Reading a nanobody interface with a bacterial TfoX N-terminal domain-containing protein

Target sequence: MAYDEGLAERIREILADVPDVTEKKMFGGLCLLVSGNMCCGIIDDILMARVGPEQYEECLKLPHAREMDFTGRPMKGMVNVDPEGIAEDEDLSAWIDRCMVFMKTLPRK

Starting nanobody (VHH) sequence: QLQLVESGGGLVQAGGSMRLSCAASRNIIHYYMGWHRQAPGKQRELVAKIAYDKTDYADSVKGRFTISRDNTKNTVYLQMNSLKVEDTAVYYCAAIGDELGLMYWGQGTQVTVSS

Predicted complex (target, then binder):
Amino acid sequence: MAYDEGLAERIREILADVPDVTEKKMFGGLCLLVSGNMCCGIIDDILMARVGPEQYEECLKLPHAREMDFTGRPMKGMVNVDPEGIAEDEDLSAWIDRCMVFMKTLPRK
Amino acid sequence: QLQLVESGGGLVQAGGSMRLSCAASRNIIHYYMGWHRQAPGKQRELVAKIAYDKTDYADSVKGRFTISRDNTKNTVYLQMNSLKVEDTAVYYCAAIGDELGLMYWGQGTQVTVSS
Repeated sequence: MAYDEGLAERIREILADVPDVTEKKMFGGLCLLVSGNMCCGIIDDILMARVGPEQYEECLKLPHAREMDFTGRPMKGMVNVDPEGIAEDEDLSAWIDRCMVFMKTLPRK
Repeated sequence: QLQLVESGGGLVQAGGSMRLSCAASRNIIHYYMGWHRQAPGKQRELVAKIAYDKTDYADSVKGRFTISRDNTKNTVYLQMNSLKVEDTAVYYCAAIGDELGLMYWGQGTQVTVSS
């Protein structure tokens, strides 16, 4: 029941200038919220990326991206990215950018 | 809109057993369900979680606590055996389904283990 603290720091750095970022621990993972909306998270060394319904199917075609189905069915708009897909800072930043595209479509909570 | 109601808490002597129940207001088969607890002055901690057939436990309760669910009754259980004074806490049922940032919580049920 843990999450990669190094990955958490990398995400925090990418989001450093984004206002209203908060964090919540949940079921042994970490969830990062932007203006009260879940943006992304970490379980173990896997990135949970909330890219939203419009980007979802295209994001699933990207390398090392998988459906998130920890509840027994796919969570549409949520993508698991394996460590290989976020090993480079450029790749992690791109995933966080996709999450932020969706975040900008949501009302503040 | 998932509502969770815990029951079954109370006072028990060390070494005893107790079963907590969490009744859900709708079908929970596709929810990640769990129990957390919070002792006075401590942070809330995960105790046990269940999704389909997969369960996981905090090290402090492994071998003593068992999480289970009955999807026909929309209920999750926590069977607590060999209780210790250190298990004294408010126990909360929790659930996550379609959105990870939206966790549902029950009101909590007090478990007090006396020596």

The site combines hydrophobic target residues, including M26, F27, M38 and F70, with charged ones such as K24, R50, D69, R73 and K109. Each chain is numbered sequentially, without an antibody scheme, and residues belong to the nanobody unless marked as the target's. However plausible they look, all structures and binding effects here are computed, not measured. The starting design is the first lead, and each variant is made from the current lead.

1. In D56→L/E99→Y, the original CDR2 aspartate rests against target M1 and the CDR3 glutamate forms a salt bridge with target R50. How does this variant stack up against the current lead on predicted binding? Result: Far behind it. No reliable bound pose emerges. Removing two acids beside a largely basic site may be costly, but their effects cannot be separated.

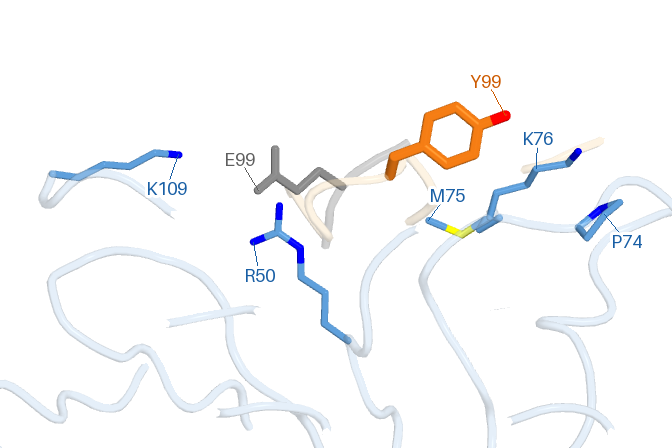
E99→Y near target R50, M75 and K109, with the old side chain gray, the new one orange and target residues blue. The close-ups each come from a single predicted structure, whose polar contacts are dashed; the text counts only contacts that most of the models share.

2. K54→R replaces a CDR2 lysine that has no consistent target contact. Does it damage predicted binding? Result: It does; modelled binding suffers. The nanobody can no longer be placed with confidence, which the contacts do not explain.

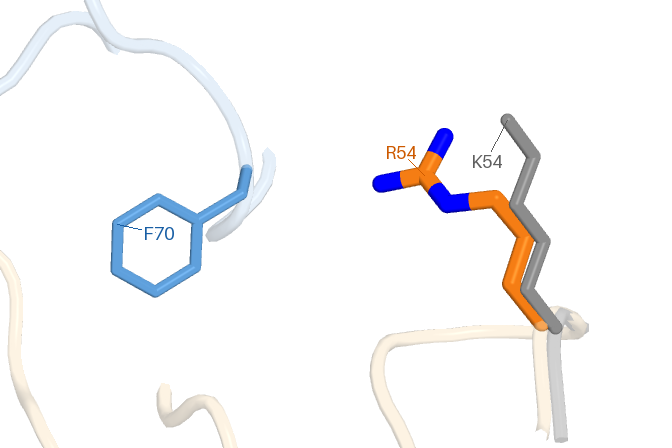
K54→R beside target F70.

3. Y32→L changes a CDR1 tyrosine lying against target F27 and F70. Would it be expected to raise or lower binding? Result: Raise it, most likely, and this variant becomes the current lead. L32 keeps both partners and adds target T71. Y52 now reaches target R73 and the G101 backbone hydrogen-bonds to target K24, while L100 leaves target M78. The smaller hydrophobic side chain probably lets the loops settle better.

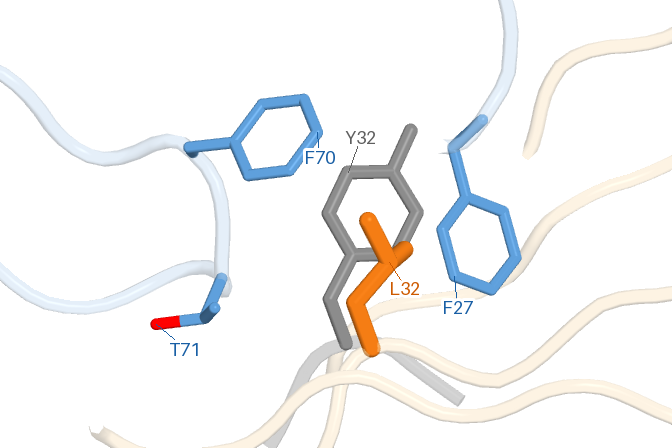
Y32→L with target F27, F70 and T71.

4. E99→D shortens an acid that now pairs with target K109. Is predicted binding tighter, looser or the same? Result: Looser. D99 lacks the salt bridge and only grazes target R50 and M75, and the three contacts gained with L32 disappear. Since the charge is unchanged, reach seems to matter.

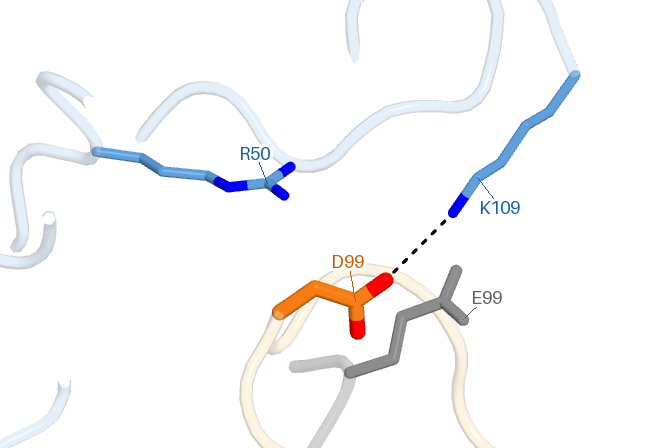
E99→D with target R50 and K109.

5. A95→H enlarges a CDR3 alanine that just brushes target F27. How does it compare with the current lead on predicted binding? Result: Far behind it. The complex has no dependable pose. A histidine ring may be too bulky for the base of CDR3.

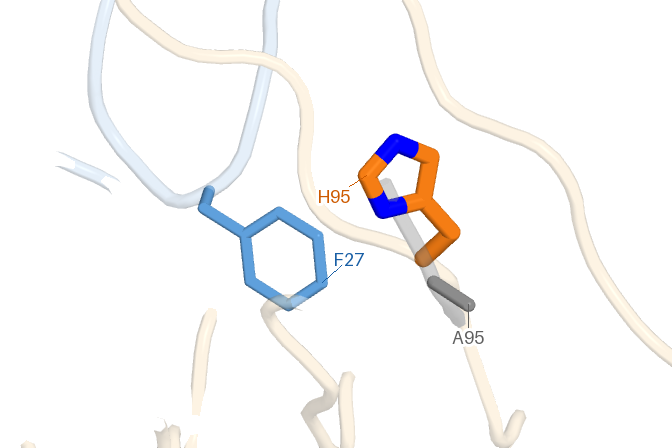
A95→H near target F27, overlaid on the earlier design's pose.

6. In I96→V/G101→E, both in CDR3, the original isoleucine contacts target M26 and F27, and the glycine backbone hydrogen-bonds to target K24. Does the pair damage binding? Result: It doesn't; predicted binding improves, and both edits carry forward. V96 keeps its partners and adds target F70, while L100 loses target M68. E101 retains the backbone bond, lies against target L33, N37 and M38, hydrogen-bonds to that methionine's backbone, and forms salt bridges with target R50 and K109. An acid between two basic groups is a plausible source of the gain, though neither edit is tested alone.

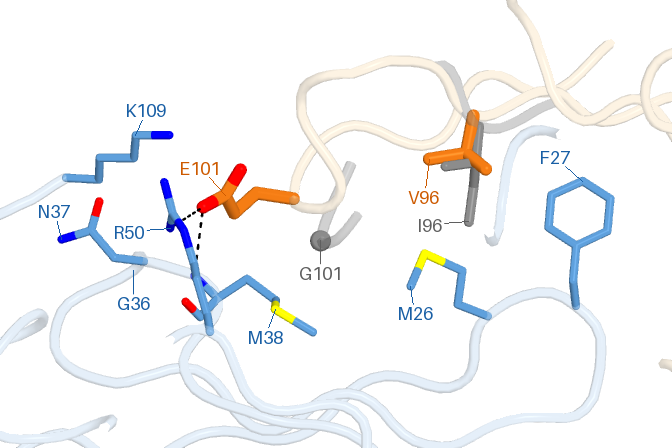
I96→V/G101→E among target M26, F27, M38, R50 and K109.

7. Y57→F removes the hydroxyl from a CDR2 residue that skims target M1. Should it raise or lower predicted binding? Result: Neither; binding is likely about unchanged, and the lead stays. F57 makes the same faint contact, so the hydroxyl appears to contribute little.

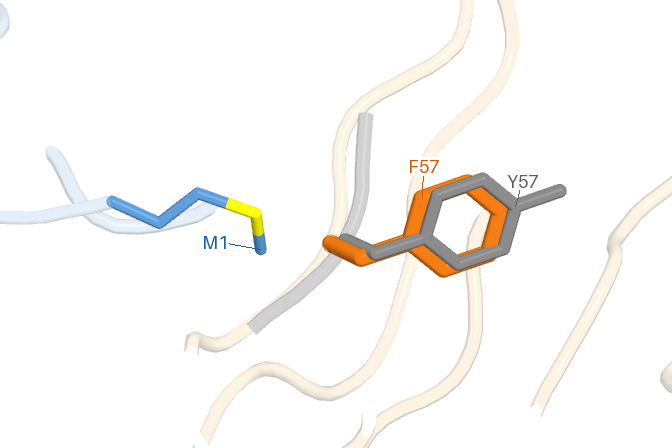
Y57→F beside target M1.

8. G97→F/D98→N replaces a CDR3 glycine that grazes target T71 and an aspartate salt-bridged to target R73. What is the verdict on predicted binding: tighter, looser or the same? Result: Much looser. No trustworthy pose is found. The ring could crowd the loop, and neutral asparagine cannot form a salt bridge; either might be responsible.

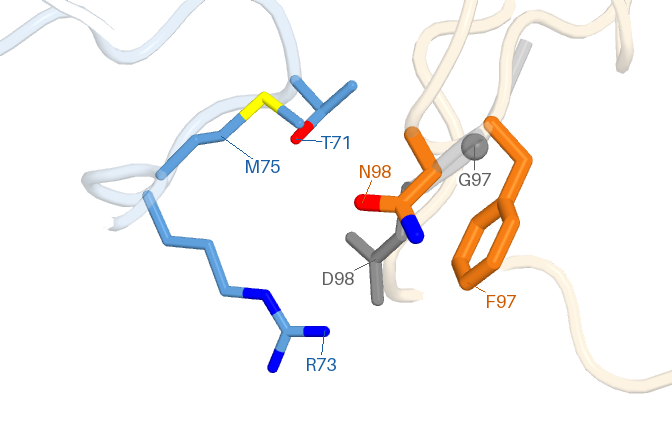
G97→F/D98→N near target T71, R73 and M75, overlaid on the earlier design's pose.

9. D98→G alone removes the acid paired with target R73. How does it stack up against the current lead on modelled binding? Result: Far behind it. Again the pose is uncertain. This points to D98 as important in itself, probably through its salt bridge, although glycine may also loosen the loop.

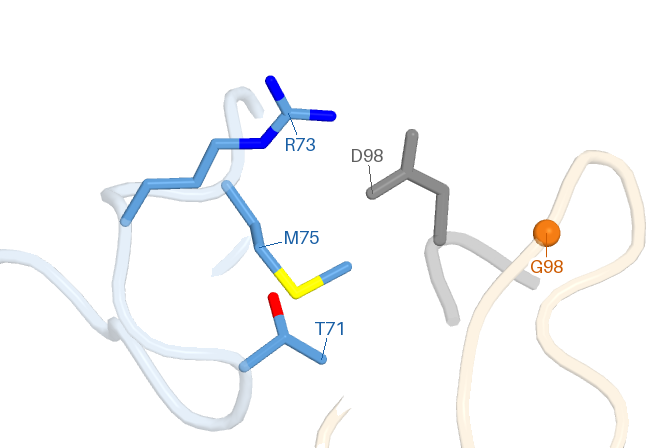
D98→G near target T71, R73 and M75, overlaid on the earlier design's pose.

10. In L100→I/M103→D, both in CDR3, the original leucine sits among target M26, M38, F70 and M75, and the methionine covers target M26 and F27. Does the pair harm binding? Result: It doesn't; predicted binding is roughly stable, and the lead stays. I100 loses target M75 and V96 loses target F70, while D103 trades hydrophobic contacts for a salt bridge with target K24. The new charge pair may offset the lost packing.

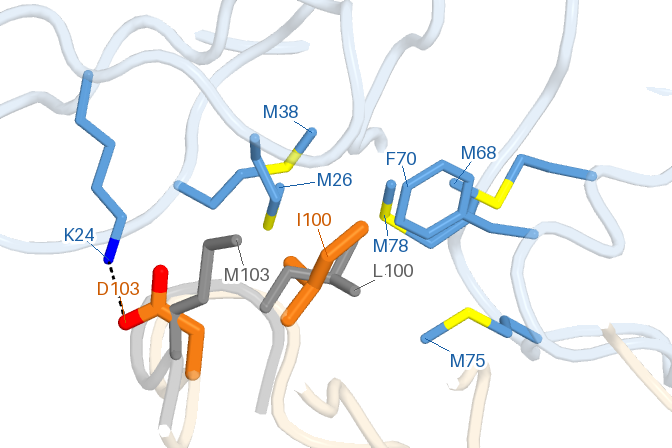
L100→I/M103→D with target K24, M26, M38, F70 and M75.

11. H30→D/K54→R changes a CDR1 histidine resting on target R73 and the unengaged CDR2 lysine. Would it be expected to raise or lower binding? Result: Lower it, most likely. Yet D30 forms a salt bridge with target R73, and R54 forms another with target D69. These contacts do not explain the decline, though exposed charge pairs often gain little over contact with water.

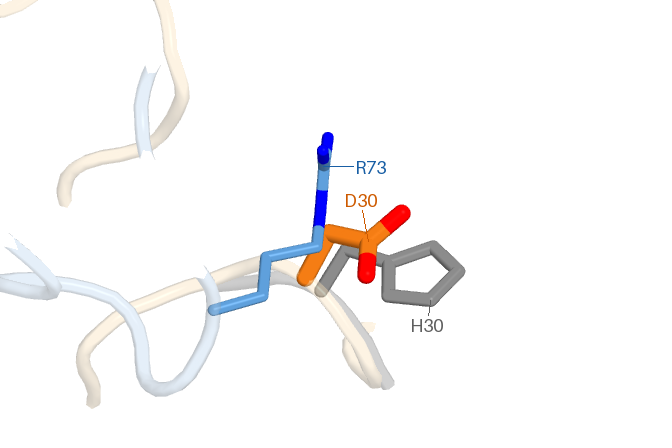
H30→D beside target R73.

12. L100→Q replaces the leucine nestled among target M26, M38, F70 and M75. Is computed binding tighter, looser or the same? Result: Much looser. No convincing pose remains. A polar amide probably suits this greasy pocket poorly, whereas hydrophobic isoleucine is tolerated in variant 10.

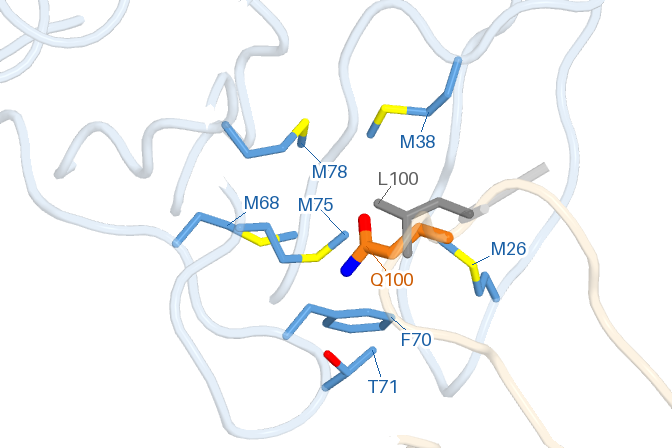
L100→Q among target M26, M38, F70 and M75, overlaid on the earlier design's pose.

13. In Y52→G/K54→R, both in CDR2, the original tyrosine lies on target G72 and R73, and the lysine has no steady partner. How does this variant compare with the current lead on predicted binding? Result: Ahead of it, so both edits carry forward. G52 only brushes target T71 and G72, while R54 engages target D69 through both a salt bridge and a hydrogen bond to its backbone. Since variants 2 and 11 also contain R54 and fare worse, removing the ring may let arginine settle more favorably, though G52 could help by itself.

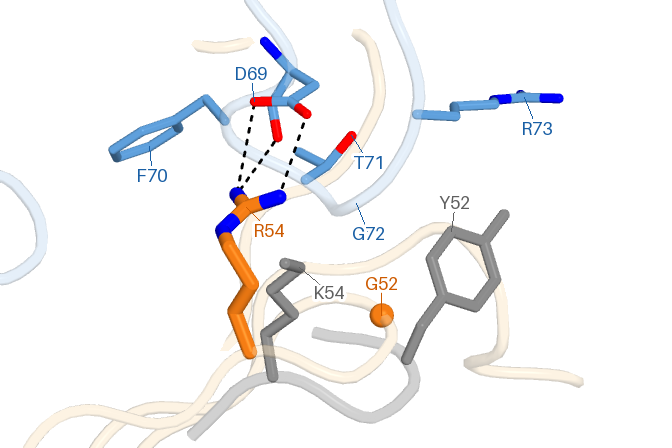
Y52→G/K54→R along the target stretch from D69 to R73.

14. K49→L/A95→H replaces a CDR2 lysine that touches target M1 and F27 and hydrogen-bonds to the latter's backbone, plus the alanine skimming target F27. Does the pair damage binding? Result: It does; predicted binding suffers badly. No reliable pose is obtained. Leucine cannot supply lysine's hydrogen bond, but A95→H is already very harmful alone, so the cost of losing K49 is unknown.

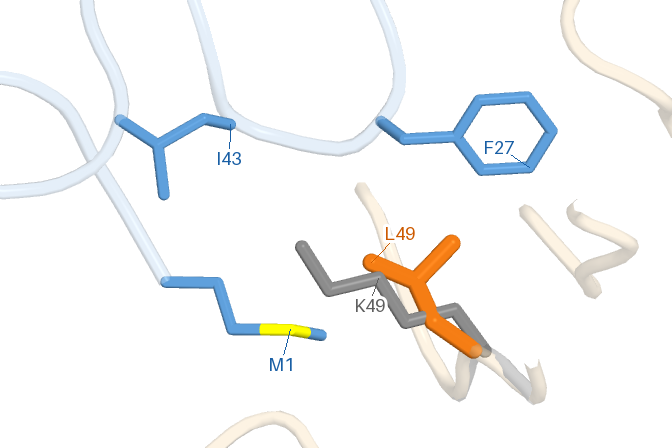
K49→L near target M1, F27 and I43, overlaid on the earlier design's pose.

15. In H30→E/M103→Y, the original histidine now hydrogen-bonds to target R73 as well as resting on it, and the methionine contacts target M26 and F27. Would the pair be expected to raise or lower binding? Result: Lower it, most likely by a lot. E30 touches target R73 without the hydrogen bond, and Y103 keeps only target M26. K49, V96 and E101 also lose target M1, F70 and L33, respectively. The rigid ring may shift the interface, but the edit at 30 could share the blame.

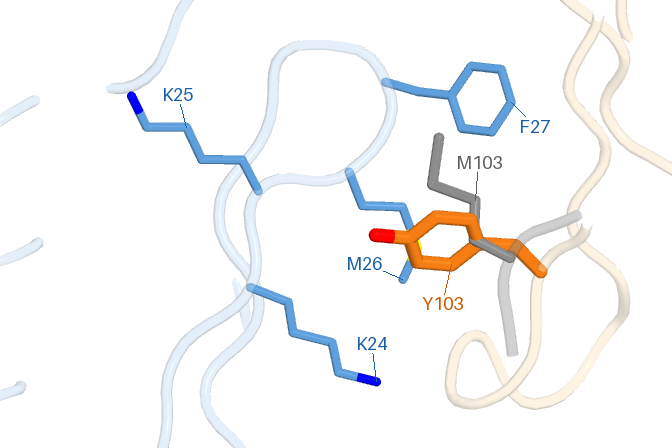
M103→Y beside target K24, K25, M26 and F27.

16. G52→S/E99→L changes a glycine lightly touching target T71 and G72 and a glutamate that now only grazes target K109. Is predicted binding tighter, looser or the same? Result: Much looser. S52 skims target G72, L99 makes faint contact with target M38, R50, M75 and K109, and V96 loses target F70. These small changes hardly explain the drop; losing an acid near basic residues or losing glycine's flexibility may contribute.

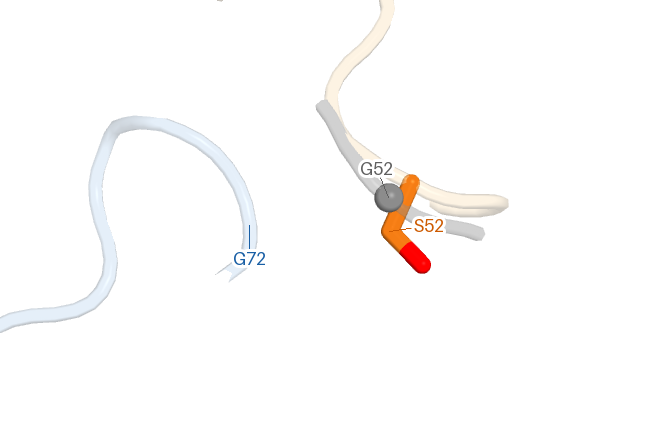
G52→S beside target G72.

The best design overall is variant 13, which carries Y32→L/Y52→G/K54→R/I96→V/G101→E. It has a confidently modelled interface and is predicted to bind far better than the start.

Final sequence: QLQLVESGGGLVQAGGSMRLSCAASRNIIHYLMGWHRQAPGKQRELVAKIAGDRTDYADSVKGRFTISRDNTKNTVYLQMNSLKVEDTAVYYCAAVGDELELMYWGQGTQVTVSS

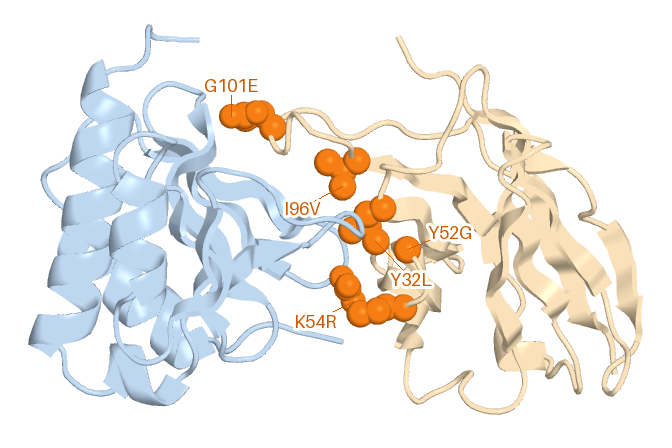
The whole final complex, with the target pale blue, the nanobody pale orange and side chains that differ from the start as orange spheres.

The predictions favor a hydrophobic center built largely from aliphatic side chains. L32, V96 and M103 gather around target F27, supported by A94 and framework H36 and L46, while K49 bonds to its backbone. L100 fills the pocket formed by target M26, M38, F70 and M75.

Around that center, they favor well-placed charges: D98 against target R73, E101 between target R50 and K109, and R54 against target D69, the last helping only in the variant with glycine at 52. Histidine at 30 and glutamate at 99 are worth keeping, since every variant replacing either falls behind, though mostly alongside a second edit.

The predictions argue against bulk at 95, removing the acid at 98, shortening the one at 99, and a polar side chain at 100. Extra salt bridges do not by themselves ensure better predicted binding.